# Exploring a minibinder's interface with a Crp/Fnr family regulator

The target is a Crp/Fnr family transcriptional regulator from Acidobacteriaceae: MKNPAQTAFDPEAYLATAGVGRKIVRFMEGHVLFSQGSRCDSIFYLQQGRAKLTVVSAAGKEATITIFTAGDFIGDACIAAVAGPHPATATAVTACIALEVEREEMIRVLHEQSAFSDLFIAALLIRSMRTQADLMRAGGVLVIPGLGFPGS

The starting design is a 91-residue helical minibinder: MIEVDEDEKFRLEILIRHLMRYIRLAYEVVKRQGDPNRGAREFLEELDELLPQVAEAFEAFDDGDFERVYELLDEVIDGIAYLAEKIRRRR

Computed backbone of the complex, before any changes:
Amino acid sequence: MKNPAQTAFDPEAYLATAGVGRKIVRFMEGHVLFSQGSRCDSIFYLQQGRAKLTVVSAAGKEATITIFTAGDFIGDACIAAVAGPHPATATAVTACIALEVEREEMIRVLHEQSAFSDLFIAALLIRSMRTQADLMRAGGVLVIPGLGFPGS
Amino acid sequence: MIEVDEDEKFRLEILIRHLMRYIRLAYEVVKRQGDPNRGAREFLEELDELLPQVAEAFEAFDDGDFERVYELLDEVIDGIAYLAEKIRRRR
């Protein structure tokens, strides 16, 4: 039996399974994954549920930045070359199942596996667009999609 | 010239900061891929073109020129949407 064709790294399979430097975790509704100002240790990949990202200004004003759903990375600030504190708070809105990836492992896999880094970059770019939509919708007041009734 | 209330200013500032962070992080991730291929170089160049636009949005925000802020943010988001589709096609 000849060797199978090369076993290319599969980002989807990686994100679905536990391994060295990564584990599957559960959060109950209302659990704070990390707080604004706290030190970064891990990045989460949301497998099930919803979470929100919020920020509080020095004057005490709060805004919801974006909503996470399955397939989103949470805590991406931890991957920056200079690790700084979390710029916002992440909180489970429903019960969640996530893959928790240690910062060091995340940096390693992003460096070593171009297929994974491509997936991650796409996720970042998509989140940028969703953050714009969510912030402009969630002005602390009202989520009015001017077109929230597509079948009208 | 448009007027923007304090809540909208707060949300715009948050948005500009997070766009800068997302674009910089994407750039760093692509750059840290050991020996990037030709497609990666083009991607880095396009990301690098977005960063000055976000920096200009910060300047316009500080100057109170919110019409310019929205104009720049529209351009940045269009650029981001283009790049997101481009990287999806590479997969």

The site centres on a largely helical stretch of the target from L110 to M136, rich in nonpolar side chains but also carrying D118, R127 and Q132. Beside it lie the target's D76 to A81 and the strand residues V55, K61, A63 and I65. Binder helices 1 and 3 supply most of the contacts.

Every structure here is a computed model, and every gain, loss or tie is an estimate rather than a measurement. Each step makes substitutions in the baseline, the best binder so far, and they carry forward only if they improve on it.

## Step 1: L19Y

What happens when a leucine in binder helix 1 becomes tyrosine? With L19Y, predicted binding is weaker. Leucine rests against the target's S128, and tyrosine keeps that contact while adding a hydrogen bond to the target's Q132. The contacts do not explain the loss, though the larger ring may fit less comfortably.

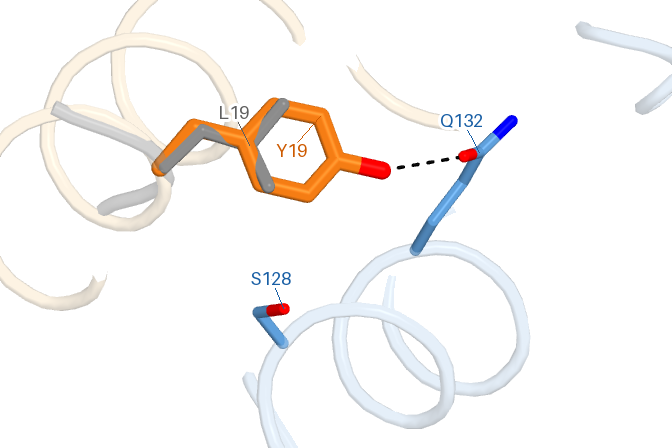
L19Y beside the target's S128 and Q132, with the old side chain gray, the new one orange and target residues blue. Throughout, dashed lines are the polar contacts of just the one model drawn; only those that persist from model to model count as bonds in the text.

## Step 2: L15Y + V29I

How do two larger side chains on helix 1 fare? L15Y + V29I leaves predicted binding about the same. Y15 keeps leucine's contacts with the target's T131, Q132 and L135, and hydrogen-bonds to the backbone of S128. I29, like valine, sits against the target's L110, F120 and I121, but loses S117. Neither substitution is kept.

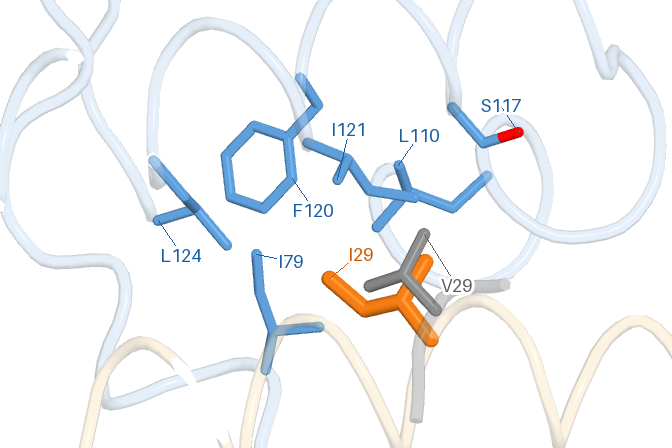
V29I among the target's I79, L110, S117, F120, I121 and L124.

## Step 3: L15Y + L25F

And if the same tyrosine is paired with phenylalanine at 25? Predicted binding is much weaker for L15Y + L25F. Y15 makes the same contacts as in step 2. F25 still meets the target's I79, F120 and L124 but leaves D76, which also loses its salt bridge to binder R21. Since Y15 was tolerated in the other pair, the rigid ring at 25 is the likelier cause, though it is not tested alone.

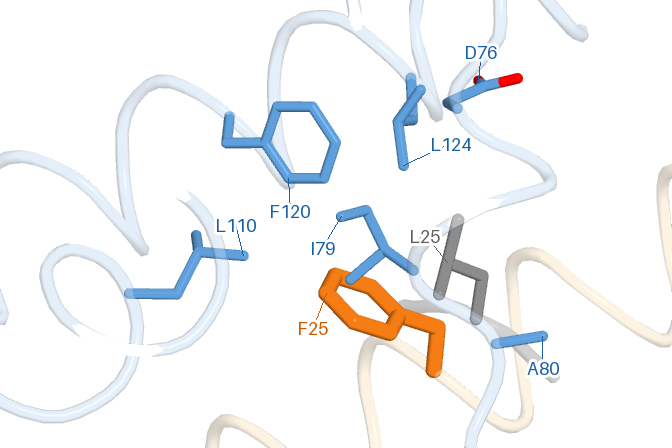
L25F with the target's D76, I79, F120 and L124.

## Step 4: V29F

Can position 29 take an aromatic ring? V29F makes predicted binding much weaker. Phenylalanine keeps the target's L110, F120 and I121 and trades S117 for I79. Nearby, binder E28 loses its hydrogen bond to the target's A81 backbone, and binder R32 its backbone hydrogen bond to the target's H111. The ring may be too large, pushing this end of helix 1 out of place.

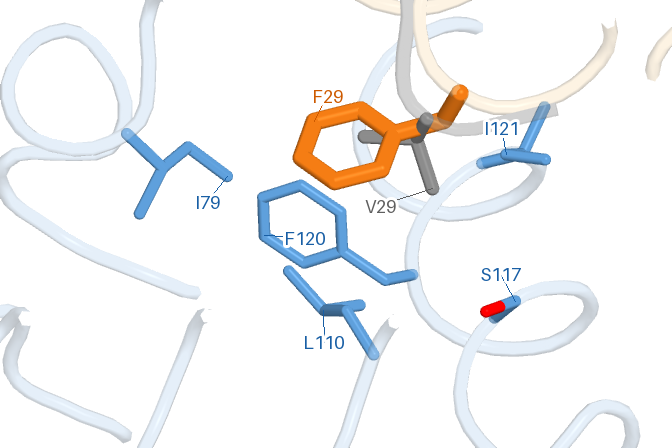
V29F among the target's I79, L110, S117, F120 and I121.

## Step 5: E28L

Does swapping a charge for a nonpolar group at 28 matter? E28L brings no real change in predicted binding. Glutamate's hydrogen bond to the target's A81 backbone gives way to leucine lying against the target's A80. Either contact seems to serve, and the starting design remains the baseline.

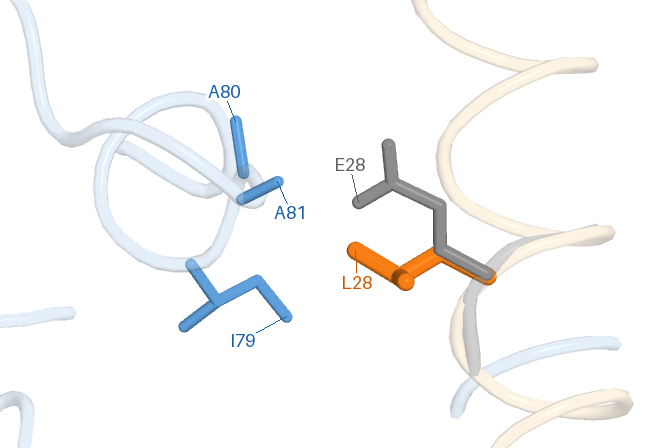
E28L next to the target's I79, A80 and A81.

## Step 6: Y22D

What if a tyrosine midway along helix 1 becomes aspartate? Predicted binding is stronger with Y22D, which joins the baseline. Tyrosine lies against the target's R127 and S128 and hydrogen-bonds to T131. Aspartate instead forms a salt bridge with R127, hydrogen-bonds to S128 and touches L124, although it sits near the target's like-charged D76. The gain could come from these polar partners or simply from shedding a bulky ring.

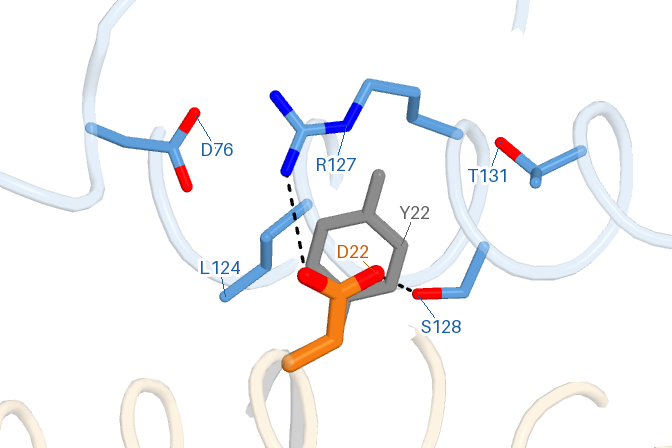
Y22D with the target's D76, L124, R127, S128 and T131.

## Step 7: R21I

What does isoleucine do in place of the neighbouring arginine? Predicted binding holds steady with R21I. In the new baseline, binder R21 no longer has a consistent partner on the target, and isoleucine only grazes the target's A77. There seems to be little to lose or gain, and arginine stays.

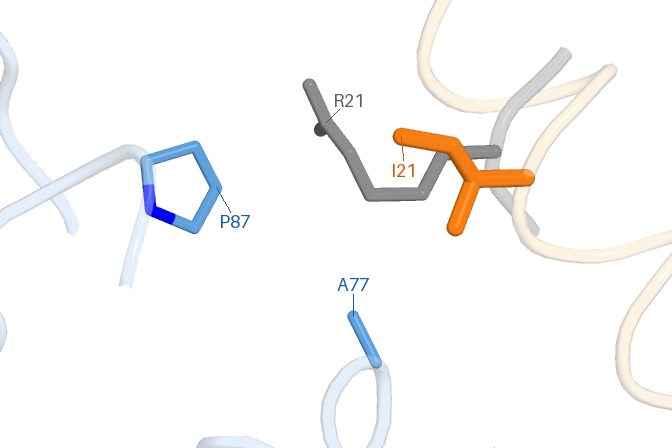
R21I near the target's A77 and P87.

## Step 8: R38K

Does the choice of positive residue matter in the loop after helix 1? R38K is about level with the baseline in predicted binding. Arginine just brushes the target's S114, and lysine makes no lasting contact. The charge is conserved and the position peripheral, which probably explains the tie.

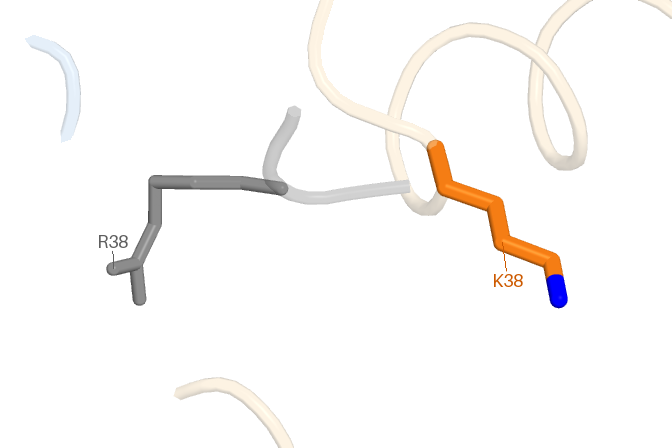
R38K, with the old binder laid onto the new pose and no target residue close enough to draw.

## Step 9: L15A + V30I

What comes of shrinking one helix 1 side chain while enlarging another? L15A + V30I gives stronger predicted binding, and both enter the baseline. Leucine at 15 lies against the target's Q132 and L135; alanine keeps L135 and makes a backbone hydrogen bond to Q132. At 30, isoleucine turns valine's glancing touch on the target's I121 into proper packing.

Binder L19 also reaches the target's Q132, and binder G34 gains a backbone hydrogen bond with the target's H111. Helix 1 may be seating more snugly, but the credit cannot be divided between the substitutions.

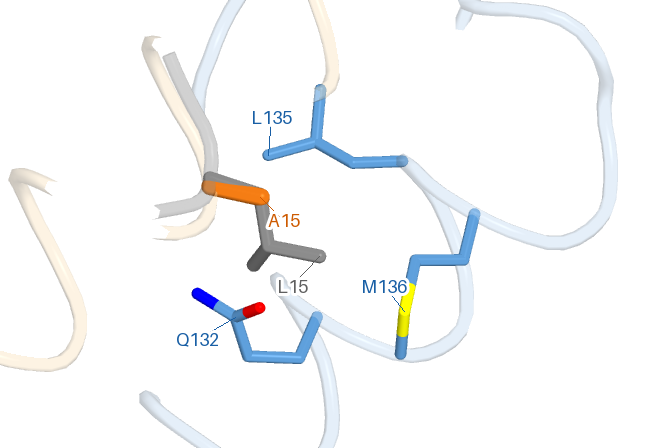
L15A beside the target's Q132, L135 and M136.

## Step 10: I14L + L25T

How does helix 1 respond to leucine at 14 and threonine at 25? Predicted binding is essentially unchanged by I14L + L25T. Position 14 moves from the target's I65 to V55 and L135, exchanging one nonpolar contact area for another. T25 holds the target's F120 and L124 but gives up D76 and I79. Position 25 appears to accept a smaller residue, at least in this pair, which is not kept.

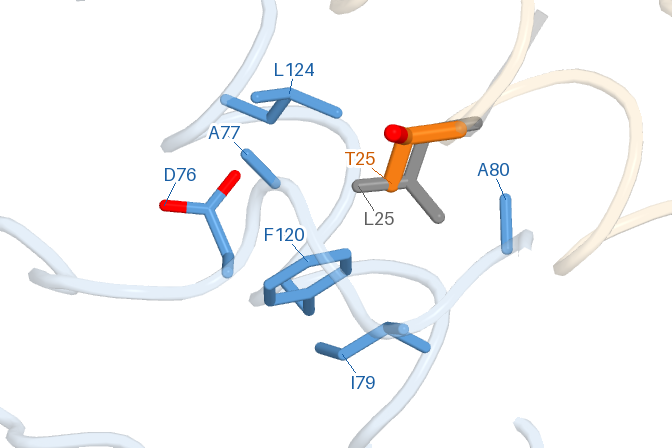
L25T with the target's D76, I79, F120 and L124.

## Step 11: Q33A + R90Y

What follows from replacing a loop glutamine and an arginine at the end of helix 3? Q33A + R90Y makes little difference to predicted binding. A33 loses glutamine's hydrogen bond to the target's S117 and only skims L110 and H111. Y90 loses arginine's salt bridge to the target's D118 and finds no stable partner. Such edge interactions may be worth little because water competes for them. The baseline stands.

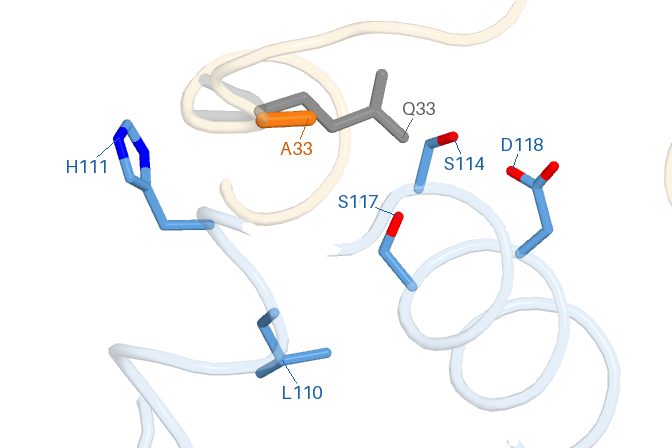
Q33A near the target's L110, H111, S114, S117 and D118.

## Step 12: D22I + L83I

What if isoleucine goes into both position 22 and helix 3? For D22I + L83I, predicted binding stays about where it was. I22 still touches the target's L124 and S128, without the salt bridge to R127, the hydrogen bond to S128 or the like charge near D76. I83 meets the target's L125 more fully than leucine does.

That packing could mask a loss, but the tie suggests that position 22 may need a side chain smaller than tyrosine more than it needs a charge. D22 and L83 stay.

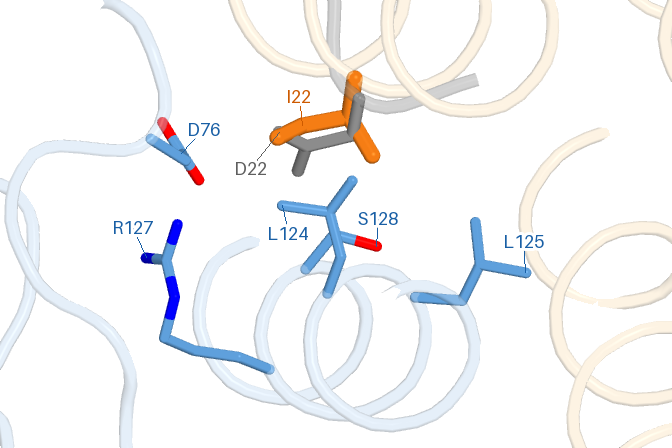
D22I with the target's D76, L124, R127 and S128.

## Step 13: A26M + A84V

What happens when an alanine grows on each of helices 1 and 3? A26M + A84V weakens predicted binding. M26 presses against the target's I121, L124 and L125, which alanine hardly reaches. V84 adds the target's I126 and M129 to the existing L125 contact. Meanwhile binder G34 loses its hydrogen bond with the target's H111, and binder I87 leaves the target's D118. The added bulk may prop the surfaces apart.

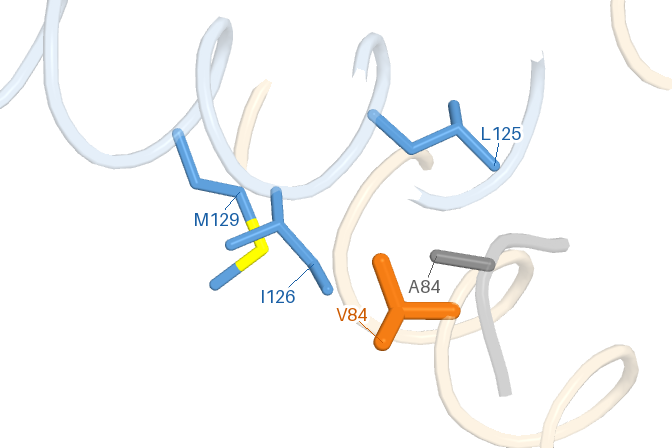
A84V against the target's L125, I126 and M129.

## Step 14: R11A + V29A

How does trimming two helix 1 residues to alanine turn out? Predicted binding is weaker after R11A + V29A. Arginine lies along the target's L135, whereas A11 makes only faint contact with L135 and L142. A29 keeps the target's F120 and I121 but no longer reaches L110. Lost packing at either position could account for the drop.

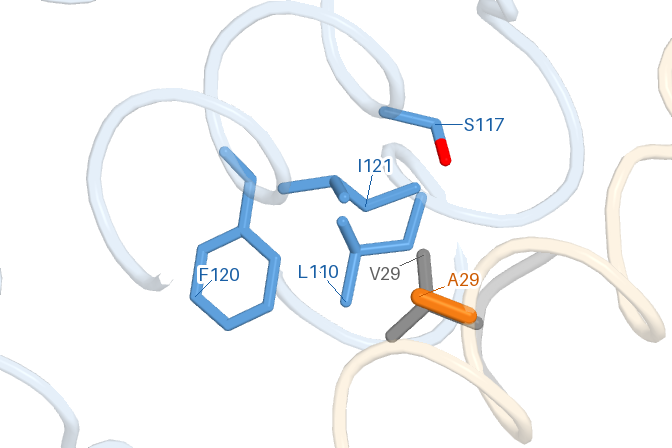
V29A among the target's L110, S117, F120 and I121.

## Step 15: A84V

What does valine at 84 do by itself? A84V ties with the baseline in predicted binding and is not kept. It again extends alanine's contact with the target's L125 to I126 and M129, while binder A81 loses touch with M129. This points to A26M, alone or in combination with valine, as the source of the loss in step 13.

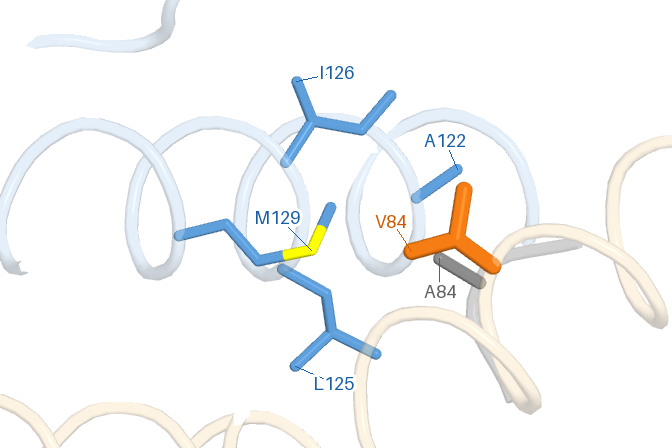
A84V with the target's A122, L125, I126 and M129.

## Step 16: A26R + A84W

What about arginine and tryptophan at those two alanines? With A26R + A84W, predicted binding is much weaker. The complex cannot be modelled with confidence, so no new contacts can be trusted. Both alanines face the target's L125, and A26 also lies near I121 and L124. A buried charge, an oversized ring or both could plausibly disrupt this nonpolar patch.

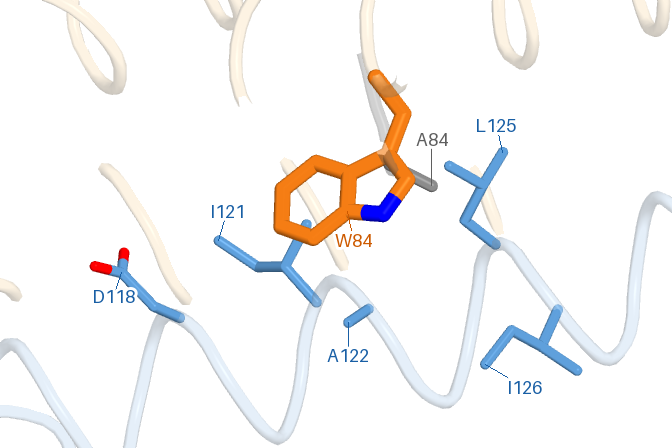
A84W with the target's D118, I121, A122, L125 and I126, in an uncertain pose.

## Step 17: G34P

How does proline compare with glycine just after helix 1? G34P has no clear effect on predicted binding. Glycine makes a backbone-to-backbone hydrogen bond with the target's H111. Proline, which has no backbone NH, rests against H111 instead. The exchange seems roughly even, and glycine stays.

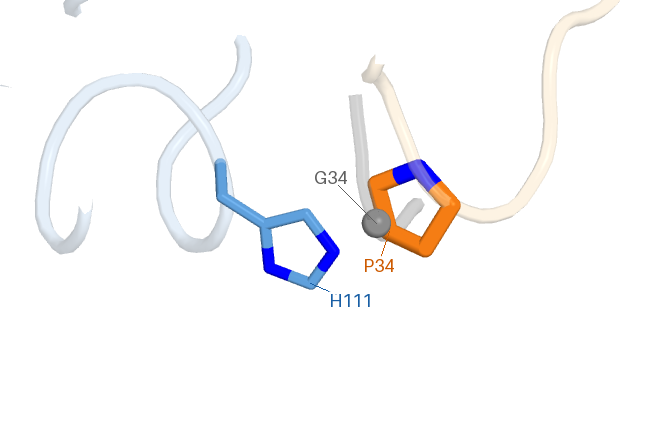
G34P beside the target's H111.

## The resulting design

The best design carries L15A + Y22D + V30I. Its predicted binding is much stronger than that of the starting design, and its interface is modelled with confidence.

Its sequence is: MIEVDEDEKFRLEIAIRHLMRDIRLAYEVIKRQGDPNRGAREFLEELDELLPQVAEAFEAFDDGDFERVYELLDEVIDGIAYLAEKIRRRR

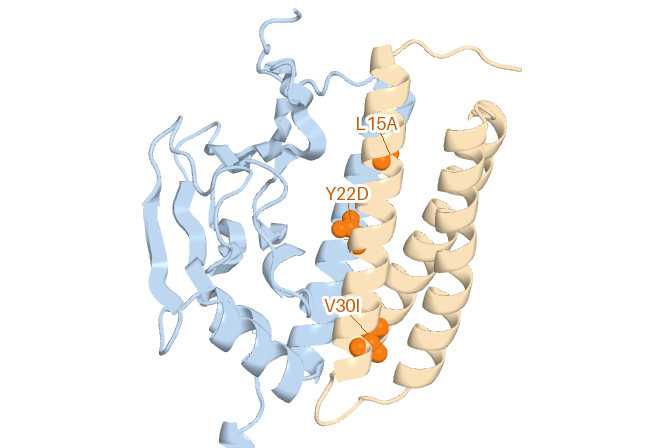
The whole final complex, with the target pale blue, the binder pale orange and the side chains that differ from the start as orange spheres.

## What this target wants from a binder

The predictions favor moderately sized nonpolar side chains against the target's I79, L110, F120, I121 and L124, supplied by binder L25, V29 and I30. Position 29 suits valine or isoleucine, and 25 suits leucine or, in the pair tried, threonine. Helix 3 covers the target's L125 and M129 with I80 and a small residue at 84, alanine or valine.

Toward the start of helix 1, binder F10, I14 and H18 cover the target's A63 and I65, while R11 and A15 meet L135. The evidence for A15 comes only together with I30. At 22, facing the target's R127 and S128, the models prefer aspartate to tyrosine, although isoleucine does about as well alongside L83I. Positions 21, 28, 33, 34, 38 and 90 tolerate the substitutions tried.

The predictions argue against aromatic rings at 19 and 29, and probably at 25. They also disfavor long side chains at 26, arginine there combined with tryptophan at 84, and cutting both 11 and 29 to alanine. Overall, they favor side chains sized to the available space over larger ones that merely touch more of the target.